Q: What surface of the target does the binder cover?

A: The target is a NIPSNAP family protein, and the binder, a nanobody, covers a patch of helix, strands and loops that mixes hydrophobic and charged side chains. All structures and binding outcomes here are computed, not measured.

Q: The target sequence is: MAIFEAESWFPIQGKEAEHDAAMQNFLKWVGAHRHLFKEWKSLRYYVKEIAGPNSGRHFIVWEYEDLASFEAYKKRRRDYPGPYAEYKKNDPYHLGVMDHRNMEVEIWYEIDRPLWLE

The starting nanobody, numbered sequentially rather than by an antibody scheme, is: QVQLVESGGGMVQPGGSLRLSCAASGFSVSSYLMSWVRRAPGKGPEWVSYIFPSPGKTIYADSVKGRFTISRDNAKNTLYLQMNSLKPEDTALYYCARLDLTIHDFSYYWGQGTQVTVSS

Predicted starting complex, target first:
């Protein structure tokens, strides 16, 4: 059963340009090192443009094949061993551009997919 | 103070049944993703089953599907694993676990485990 990890945040006020550059660099770096992120079946990046108090909130949704895949990736990346040491330098979470005070993380799964309108 | 206490393990012949229990305190079992995980002799941990907080969707490892049933009793704050048609390969230490999602990782709270031994 597919698992979706949703992570959302605001950029640090006054560092929006740095945040956007860090996000572009992150996506480029991941694309060049796909073998380190094999459990990521998809990654989609969005901004809430018109959302009341959440206007300007950024979010990423990662797709994993199942919960075991999510756990396997997290365990392997934990403490940034080996090649993940260089990933840490390119992970926007660690670059002082994301406001950690309002950061949120969630896990979703799809409900009743056969009933969806296509 | 989060606490998980497993019970109901024991020795059983192949084809037998056991029901494991996990008494939880310090949190509501209906509010977290709860799991049974097993560790066989000389092997690493293997997830057995998950139950989601709401609406209570259950998932099973292929090796136990159709034989094991995860459930919970919210009034007793207790998680269960009904194990039917037990096989020698089901011999393991069985843990009750609560998954905690953190901003950049995850962790589990574990119980002490309860031993299940399937042999003739």
């Amino acid at each position: 059963m597919a698992i979706f990890e949703a992570e959302s945040w605001f950029p640090i006020q006054g560092k929006e340009a740095e945040h956007d550059a860090a996000m572009q660099n992150f996506l480029k770096w991941v694309g060049a090192h796909r073998h380190l992120f094999k459990e990521w079946k998809s990654l989609r990046y969005y901004v809430k443009e018109i959302a009341g108090p959440n206007s300007g909130r950024h979010f990423i949704v990662w797709e994993y094949e199942d919960l075991a895949s999510f756990e396997a990736y997290k365990k392997r990346r934990r403490d940034y061993p080996g090649p993940y040491a260089e990933y840490k330098k390119n992970d926007p979470y660690h670059l002082g551009v994301m406001d950690h005070r309002n950061m949120e993380v969630e896990i979703w799964y799809e409900i009743d997919r056969p009933l969806w309108l296509e | 103070q989060v606490q998980l206490v497993e019970s109901g393990g024991g020795m059983v012949q192949p084809g037998g049944s056991l029901r494991l229990s996990c008494a939880a305190s310090g949190f509501s079992v209906s509010s977290y993703l709860m799991s049974w995980v097993r560790r066989a002799p000389g092997k690493g941990p293997e997830w057995v089953s998950y139950i989601f907080p709401s609406p209570g969707k259950t998932i099973y490892a292929d090796s136990v599907k159709g034989r094991f049933t995860i459930s919970r009793d919210n009034a007793k704050n207790t998680l269960y694993l009904q194990m039917n048609s037990l096989k020698p390969e089901d011999t393991a230490l069985y843990y009750c676990a609560r998954l905690d999602l953190t901003i950049h990782d995850f962790s589990y709270y574990w119980g002490q485990g309860t031993q299940v031994t399937v042999s003739s």

If this working design acquires I103F and D105Y in CDR3, which way does binding move?

A: Sharply downward, the predictions say. Binder Ile103 lies against target Tyr93, Met103, Glu104 and Val105, while Asp105 forms a salt bridge with target Arg78. The variant has no reliable pose, so crowding and lost charge pairing are only possible explanations.

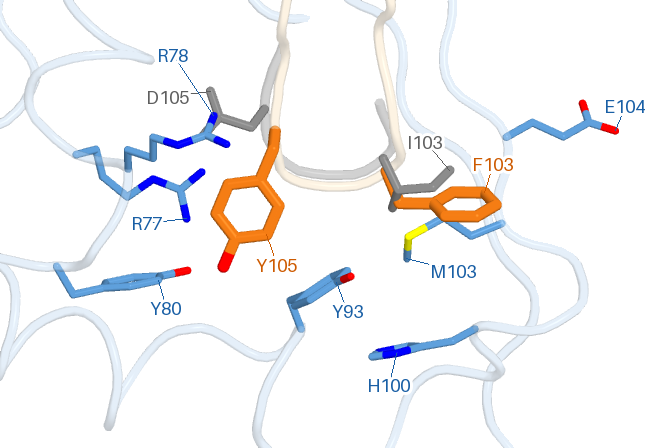
I103F and D105Y near target Arg78, Tyr93 and Met103, with old side chains gray, new ones orange and target residues blue. These views use one predicted model apiece and draw its polar contacts as dashes; some don't hold up in repeat predictions, and the text doesn't count them.

Q: Does the design with Y50F and H104W retain less affinity?

A: Yes, it is predicted to retain less. Binder Phe50 still touches target Leu67 but lacks the hydroxyl that bonded to Glu71. Trp104 gains packing against target Arg77, Tyr80 and His94 but loses histidine's hydrogen bond to Asp91. Either loss could matter.

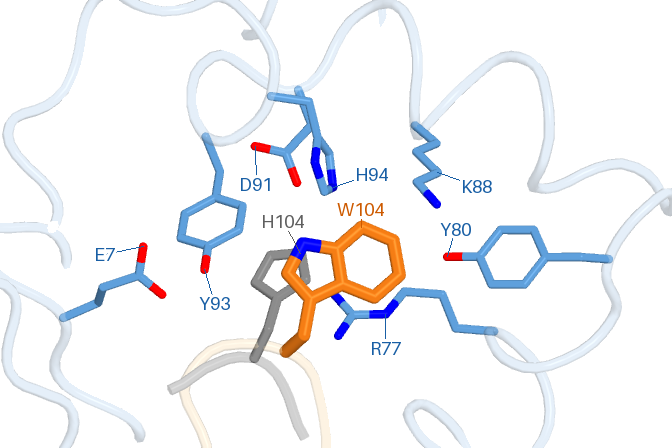
H104W beside target Arg77, Tyr80, Asp91 and His94.

Q: Does binding survive L99Q intact?

A: No, it is expected to weaken. Binder Leu99 only grazes target Glu71. Glutamine hydrogen-bonds to that glutamate, but binder Tyr50 loses its own bond there, apparently a poor exchange.

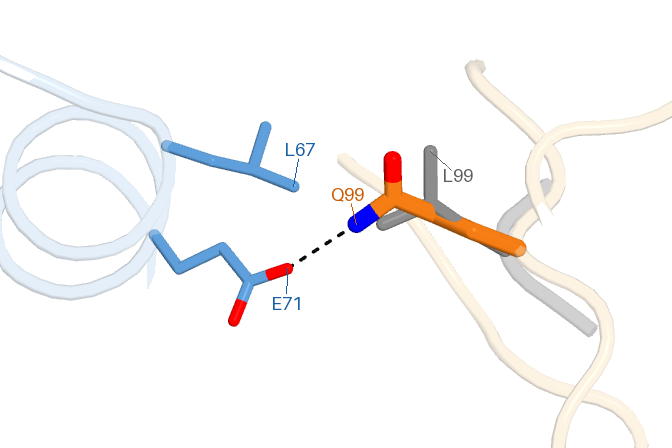
L99Q with target Leu67 and Glu71.

Q: Where would L101N take binding?

A: Far downward, most likely. Binder Leu101 nestles against target Phe70 and the strand residues Val105, Glu106 and Ile107. No dependable pose emerges with asparagine, whose polar amide probably suits this largely hydrophobic patch badly.

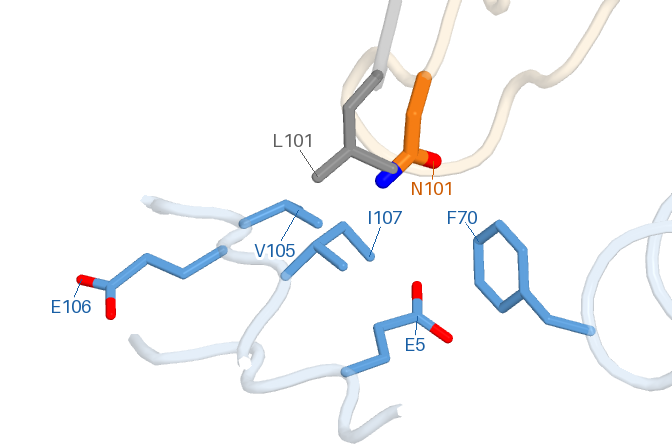
L101N among target Phe70, Val105 and Ile107.

Q: Is affinity lower with D105R and Y108T?

A: Yes, predicted affinity is much lower. Binder Asp105 pairs with target Arg78, and Tyr108 leans on and hydrogen-bonds to target Glu71. The variant cannot be placed confidently, but arginine may repel Arg78, and threonine may fall short of Glu71.

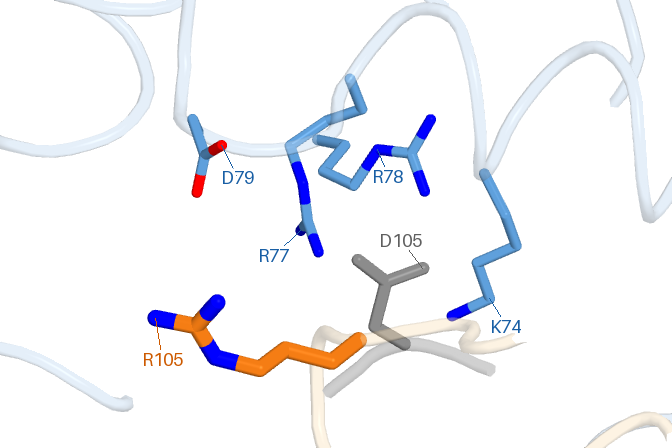
D105R near target Lys74, Arg77 and Arg78.

Q: Does binding hold up under H104W and Y108Q?

A: No, modelled binding weakens greatly. Binder His104 and Tyr108 hydrogen-bond to target Asp91 and Glu71 respectively. With the new pose uncertain, contacts cannot show which replacement costs more.

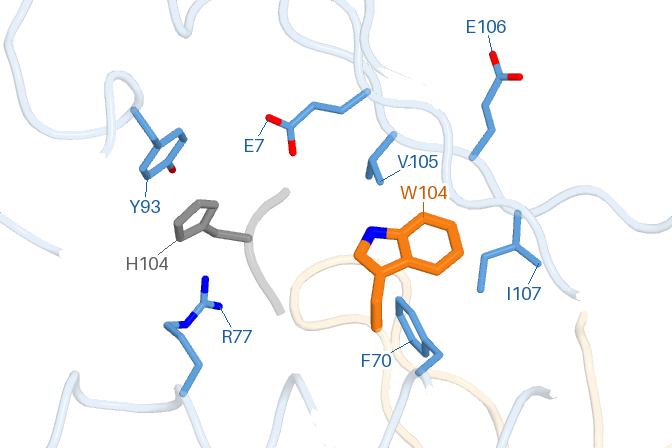
H104W, with the variant laid onto the earlier design's pose, near target Glu7, Arg77 and Tyr93.

Q: Suppose the working design acquires H104R and F106H. Which way does binding go?

A: Downward, by prediction. Binder Phe106 rests along a target helix, against Phe70, Glu71, Lys74 and Lys75. Smaller, more polar histidine may cover it less well, but the pose is unreliable and the changes are not separated.

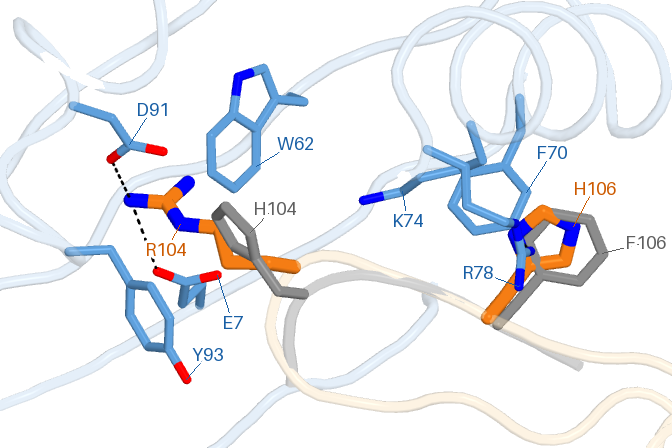
H104R and F106H near target Phe70, Lys74, Asp91 and Tyr93.

Q: Does the H104I design retain less affinity?

A: No, computed affinity is about the same, and the working design stays. Isoleucine loses the hydrogen bond to target Asp91 but keeps the backbone bond to Arg77 and contact with Tyr93. Histidine's bond to Asp91 therefore seems dispensable.

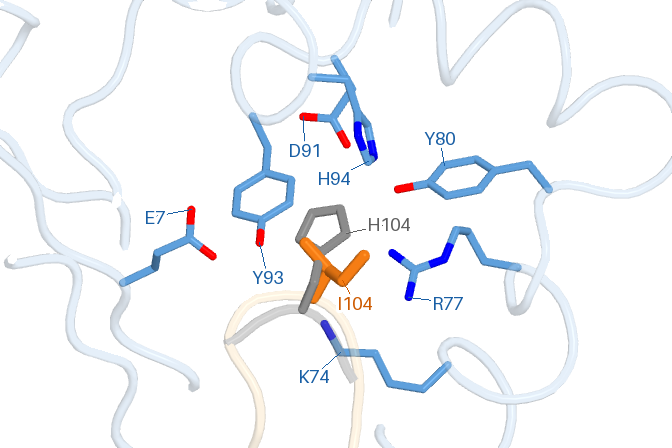
H104I beside target Arg77, Asp91 and Tyr93.

Q: Does binding survive H104R alone?

A: Yes, and it is predicted to improve, so H104R joins the working design. Arginine keeps the contacts with target Arg77 and Tyr93 and forms salt bridges with Glu7 and Asp91, presumably outweighing its closeness to positive Arg77. This also points to F106H as the liability in the earlier pair.

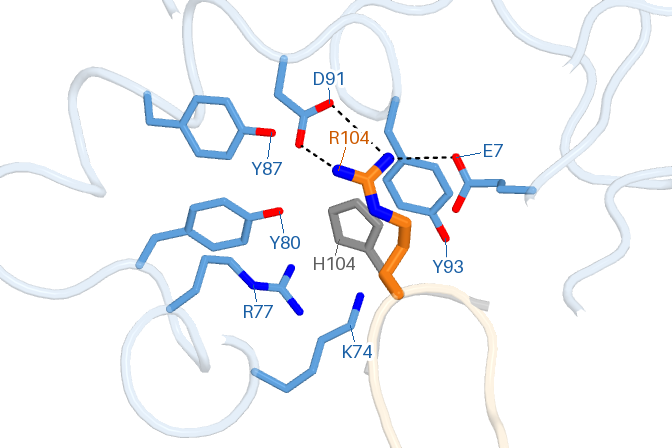
H104R with target Glu7, Arg77, Asp91 and Tyr93.

Q: Which direction would binding move with R104I and D105Y?

A: Steeply downward, most likely. These changes remove the charges that pair with target Glu7, Asp91 and Arg78. That plausibly explains the drop, though there is no trustworthy pose to confirm it.

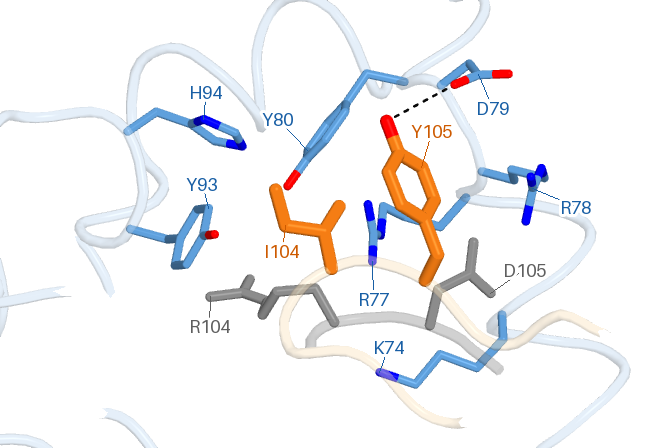
R104I and D105Y near target Arg77, Arg78 and Tyr93.

Q: Do L101V and R104H leave less affinity than the working design has?

A: Yes, less is expected. The shorter binder Val101 keeps target Phe70, Val105 and Ile107 but misses Glu106, and His104 gives up arginine's salt bridges. Added packing of binder Asp105 against target Arg78 apparently does not compensate.

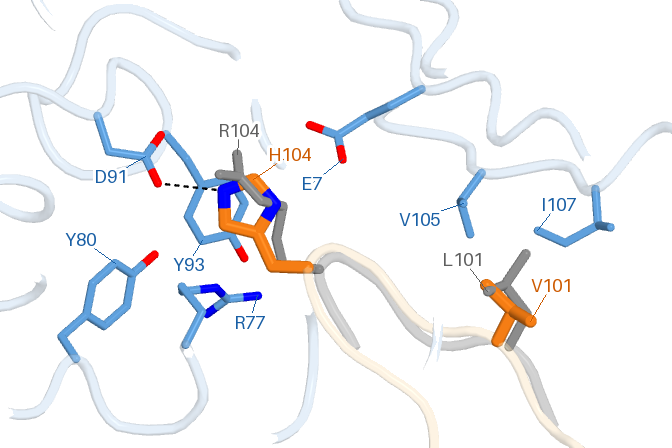
L101V and R104H with target Glu7, Asp91, Val105 and Ile107.

Q: Does binding come through L99F and I103P intact?

A: Yes, modelled binding improves, and both are carried forward. Where leucine hardly reached the target, Phe99 meets its Leu67 and Phe70. Binder Pro103 keeps target Tyr93, Met103 and Val105 while releasing Glu104, and binder Arg104 no longer holds its charge near target Arg77. Fuller hydrophobic packing or a stiffer loop could be responsible.

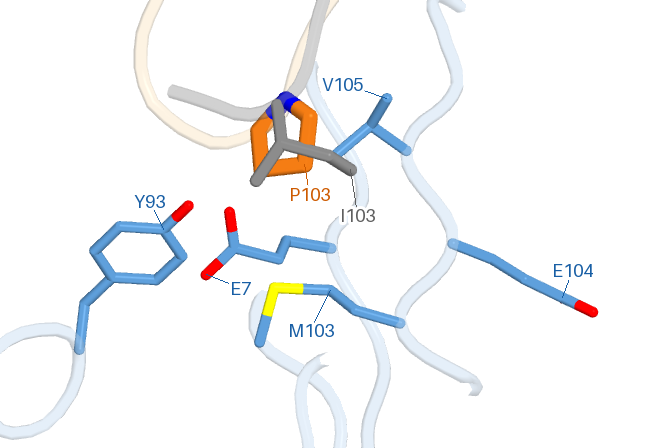
I103P against target Tyr93, Met103 and Val105.

Q: If D105W and F106E are added, where does binding go?

A: Far downward, by prediction. Binder Trp105 trades the salt bridge with target Arg78 for a bond to its backbone and wider packing. Glu106 of the binder takes over that bridge but loses phenylalanine's contacts with target Phe70, Glu71 and Lys75. Binder Phe99, Leu101 and Tyr108 also lose packing, suggesting a broader loosening.

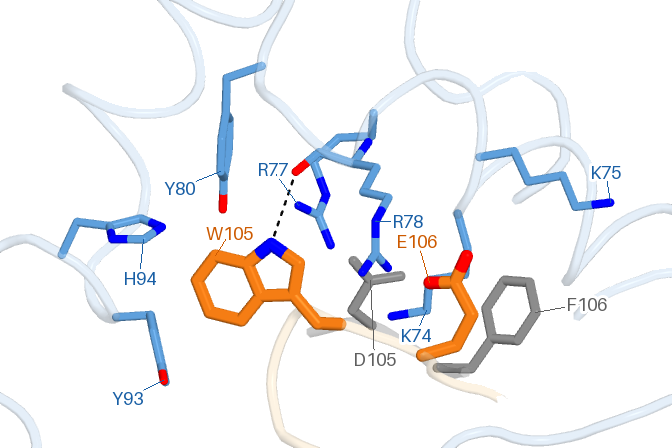
D105W and F106E near target Lys74, Lys75, Arg78 and Tyr93.

Q: Does the design with F99I and P103I hold less affinity?

A: Yes, its computed affinity is lower. Binder Ile99 merely brushes target Leu67 and loses Phe70, while Ile103 regains target Glu104. Losing either the aromatic ring or proline's rigidity might account for it.

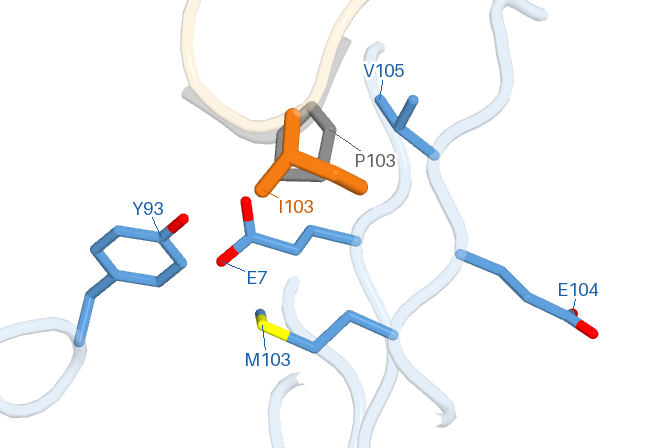
P103I beside target Tyr93, Met103, Glu104 and Val105.

Q: Does binding survive S54A and P55Y in CDR2?

A: Yes, it is expected to strengthen, and both enter the working design. Binder Ser54 had a backbone hydrogen bond to target Tyr109, which Pro55 also touched. Ala54 makes no lasting contact, while Tyr55 reaches target Ile111. That new packing may help, though neither change is tested alone.

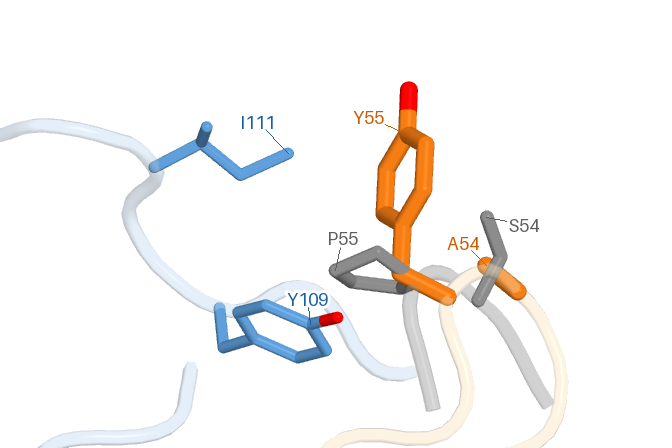
S54A and P55Y with target Tyr109 and Ile111.

Q: Which way would F52V move binding?

A: Downward, most likely. Binder Phe52 spans target Met1 and Tyr109, whereas valine reaches only Tyr109, and binder Lys57 slips off that tyrosine. Binder Arg104 gains a backbone bond to target Glu7, but the lost coverage seems to count for more.

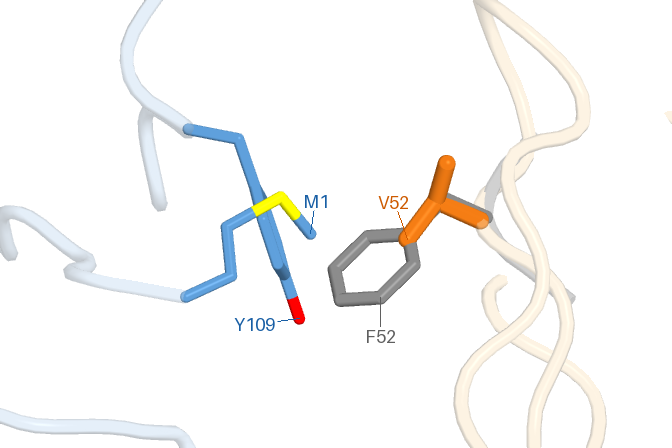
F52V beside target Met1 and Tyr109.

Q: Is less affinity retained with F52I and Y108K?

A: Yes, predicted affinity falls. Binder Ile52 also misses target Met1, and Lys57 again leaves target Tyr109. Lys108 replaces tyrosine's hydrogen bond and packing with a salt bridge to target Glu71, which binder Phe99 now touches. The resemblance to F52V implicates position 52, leaving lysine's own effect unclear.

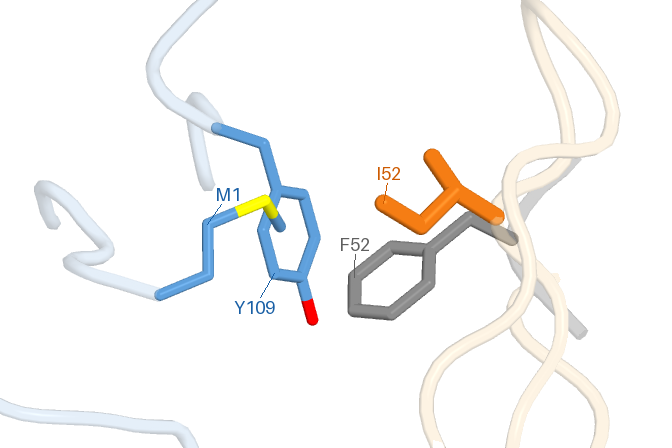
F52I beside target Met1 and Tyr109.

Q: Which design is best overall?

A: The one carrying S54A, P55Y, L99F, I103P and H104R, predicted to bind far better than the start, with a confidently modelled interface: QVQLVESGGGMVQPGGSLRLSCAASGFSVSSYLMSWVRRAPGKGPEWVSYIFPAYGKTIYADSVKGRFTISRDNAKNTLYLQMNSLKPEDTALYYCARFDLTPRDFSYYWGQGTQVTVSS

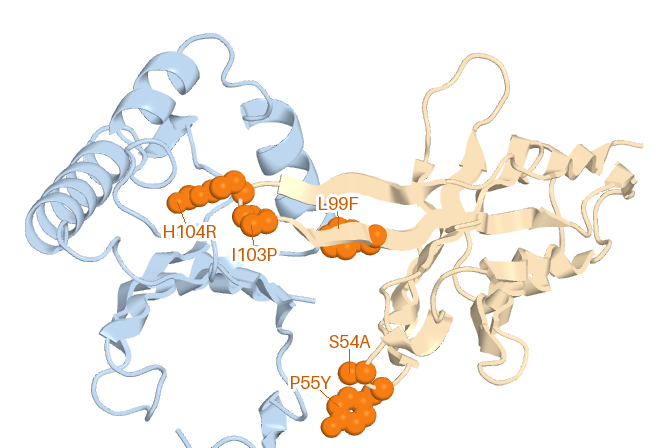
The whole final complex, with the target pale blue, the binder pale orange and side chains that differ from the start as orange spheres.

Q: What does this target want from a binder?

A: The predictions favor a hydrophobic CDR3 with well-matched charges. Binder Phe99, Leu101 and Phe106 gather around target Phe70, and Pro103, favored together with Phe99, lies against target Tyr93, Met103 and Val105. Position 104 does best with arginine, facing target Glu7 and Asp91, and position 105 with aspartate, facing target Arg78. Binder Tyr50 and Tyr108 supply hydrogen bonds to target Glu71. In CDR2, aromatic Phe52 covers target Met1 and Tyr109, while Tyr55, alongside Ala54, reaches target Ile111.

The predictions disfavor polar amides at binder positions 99 and 101 and smaller side chains at 52. Every design replacing binder Tyr50, Asp105, Phe106 or Tyr108 also fares worse, far worse for Asp105, although each of those carries another change too.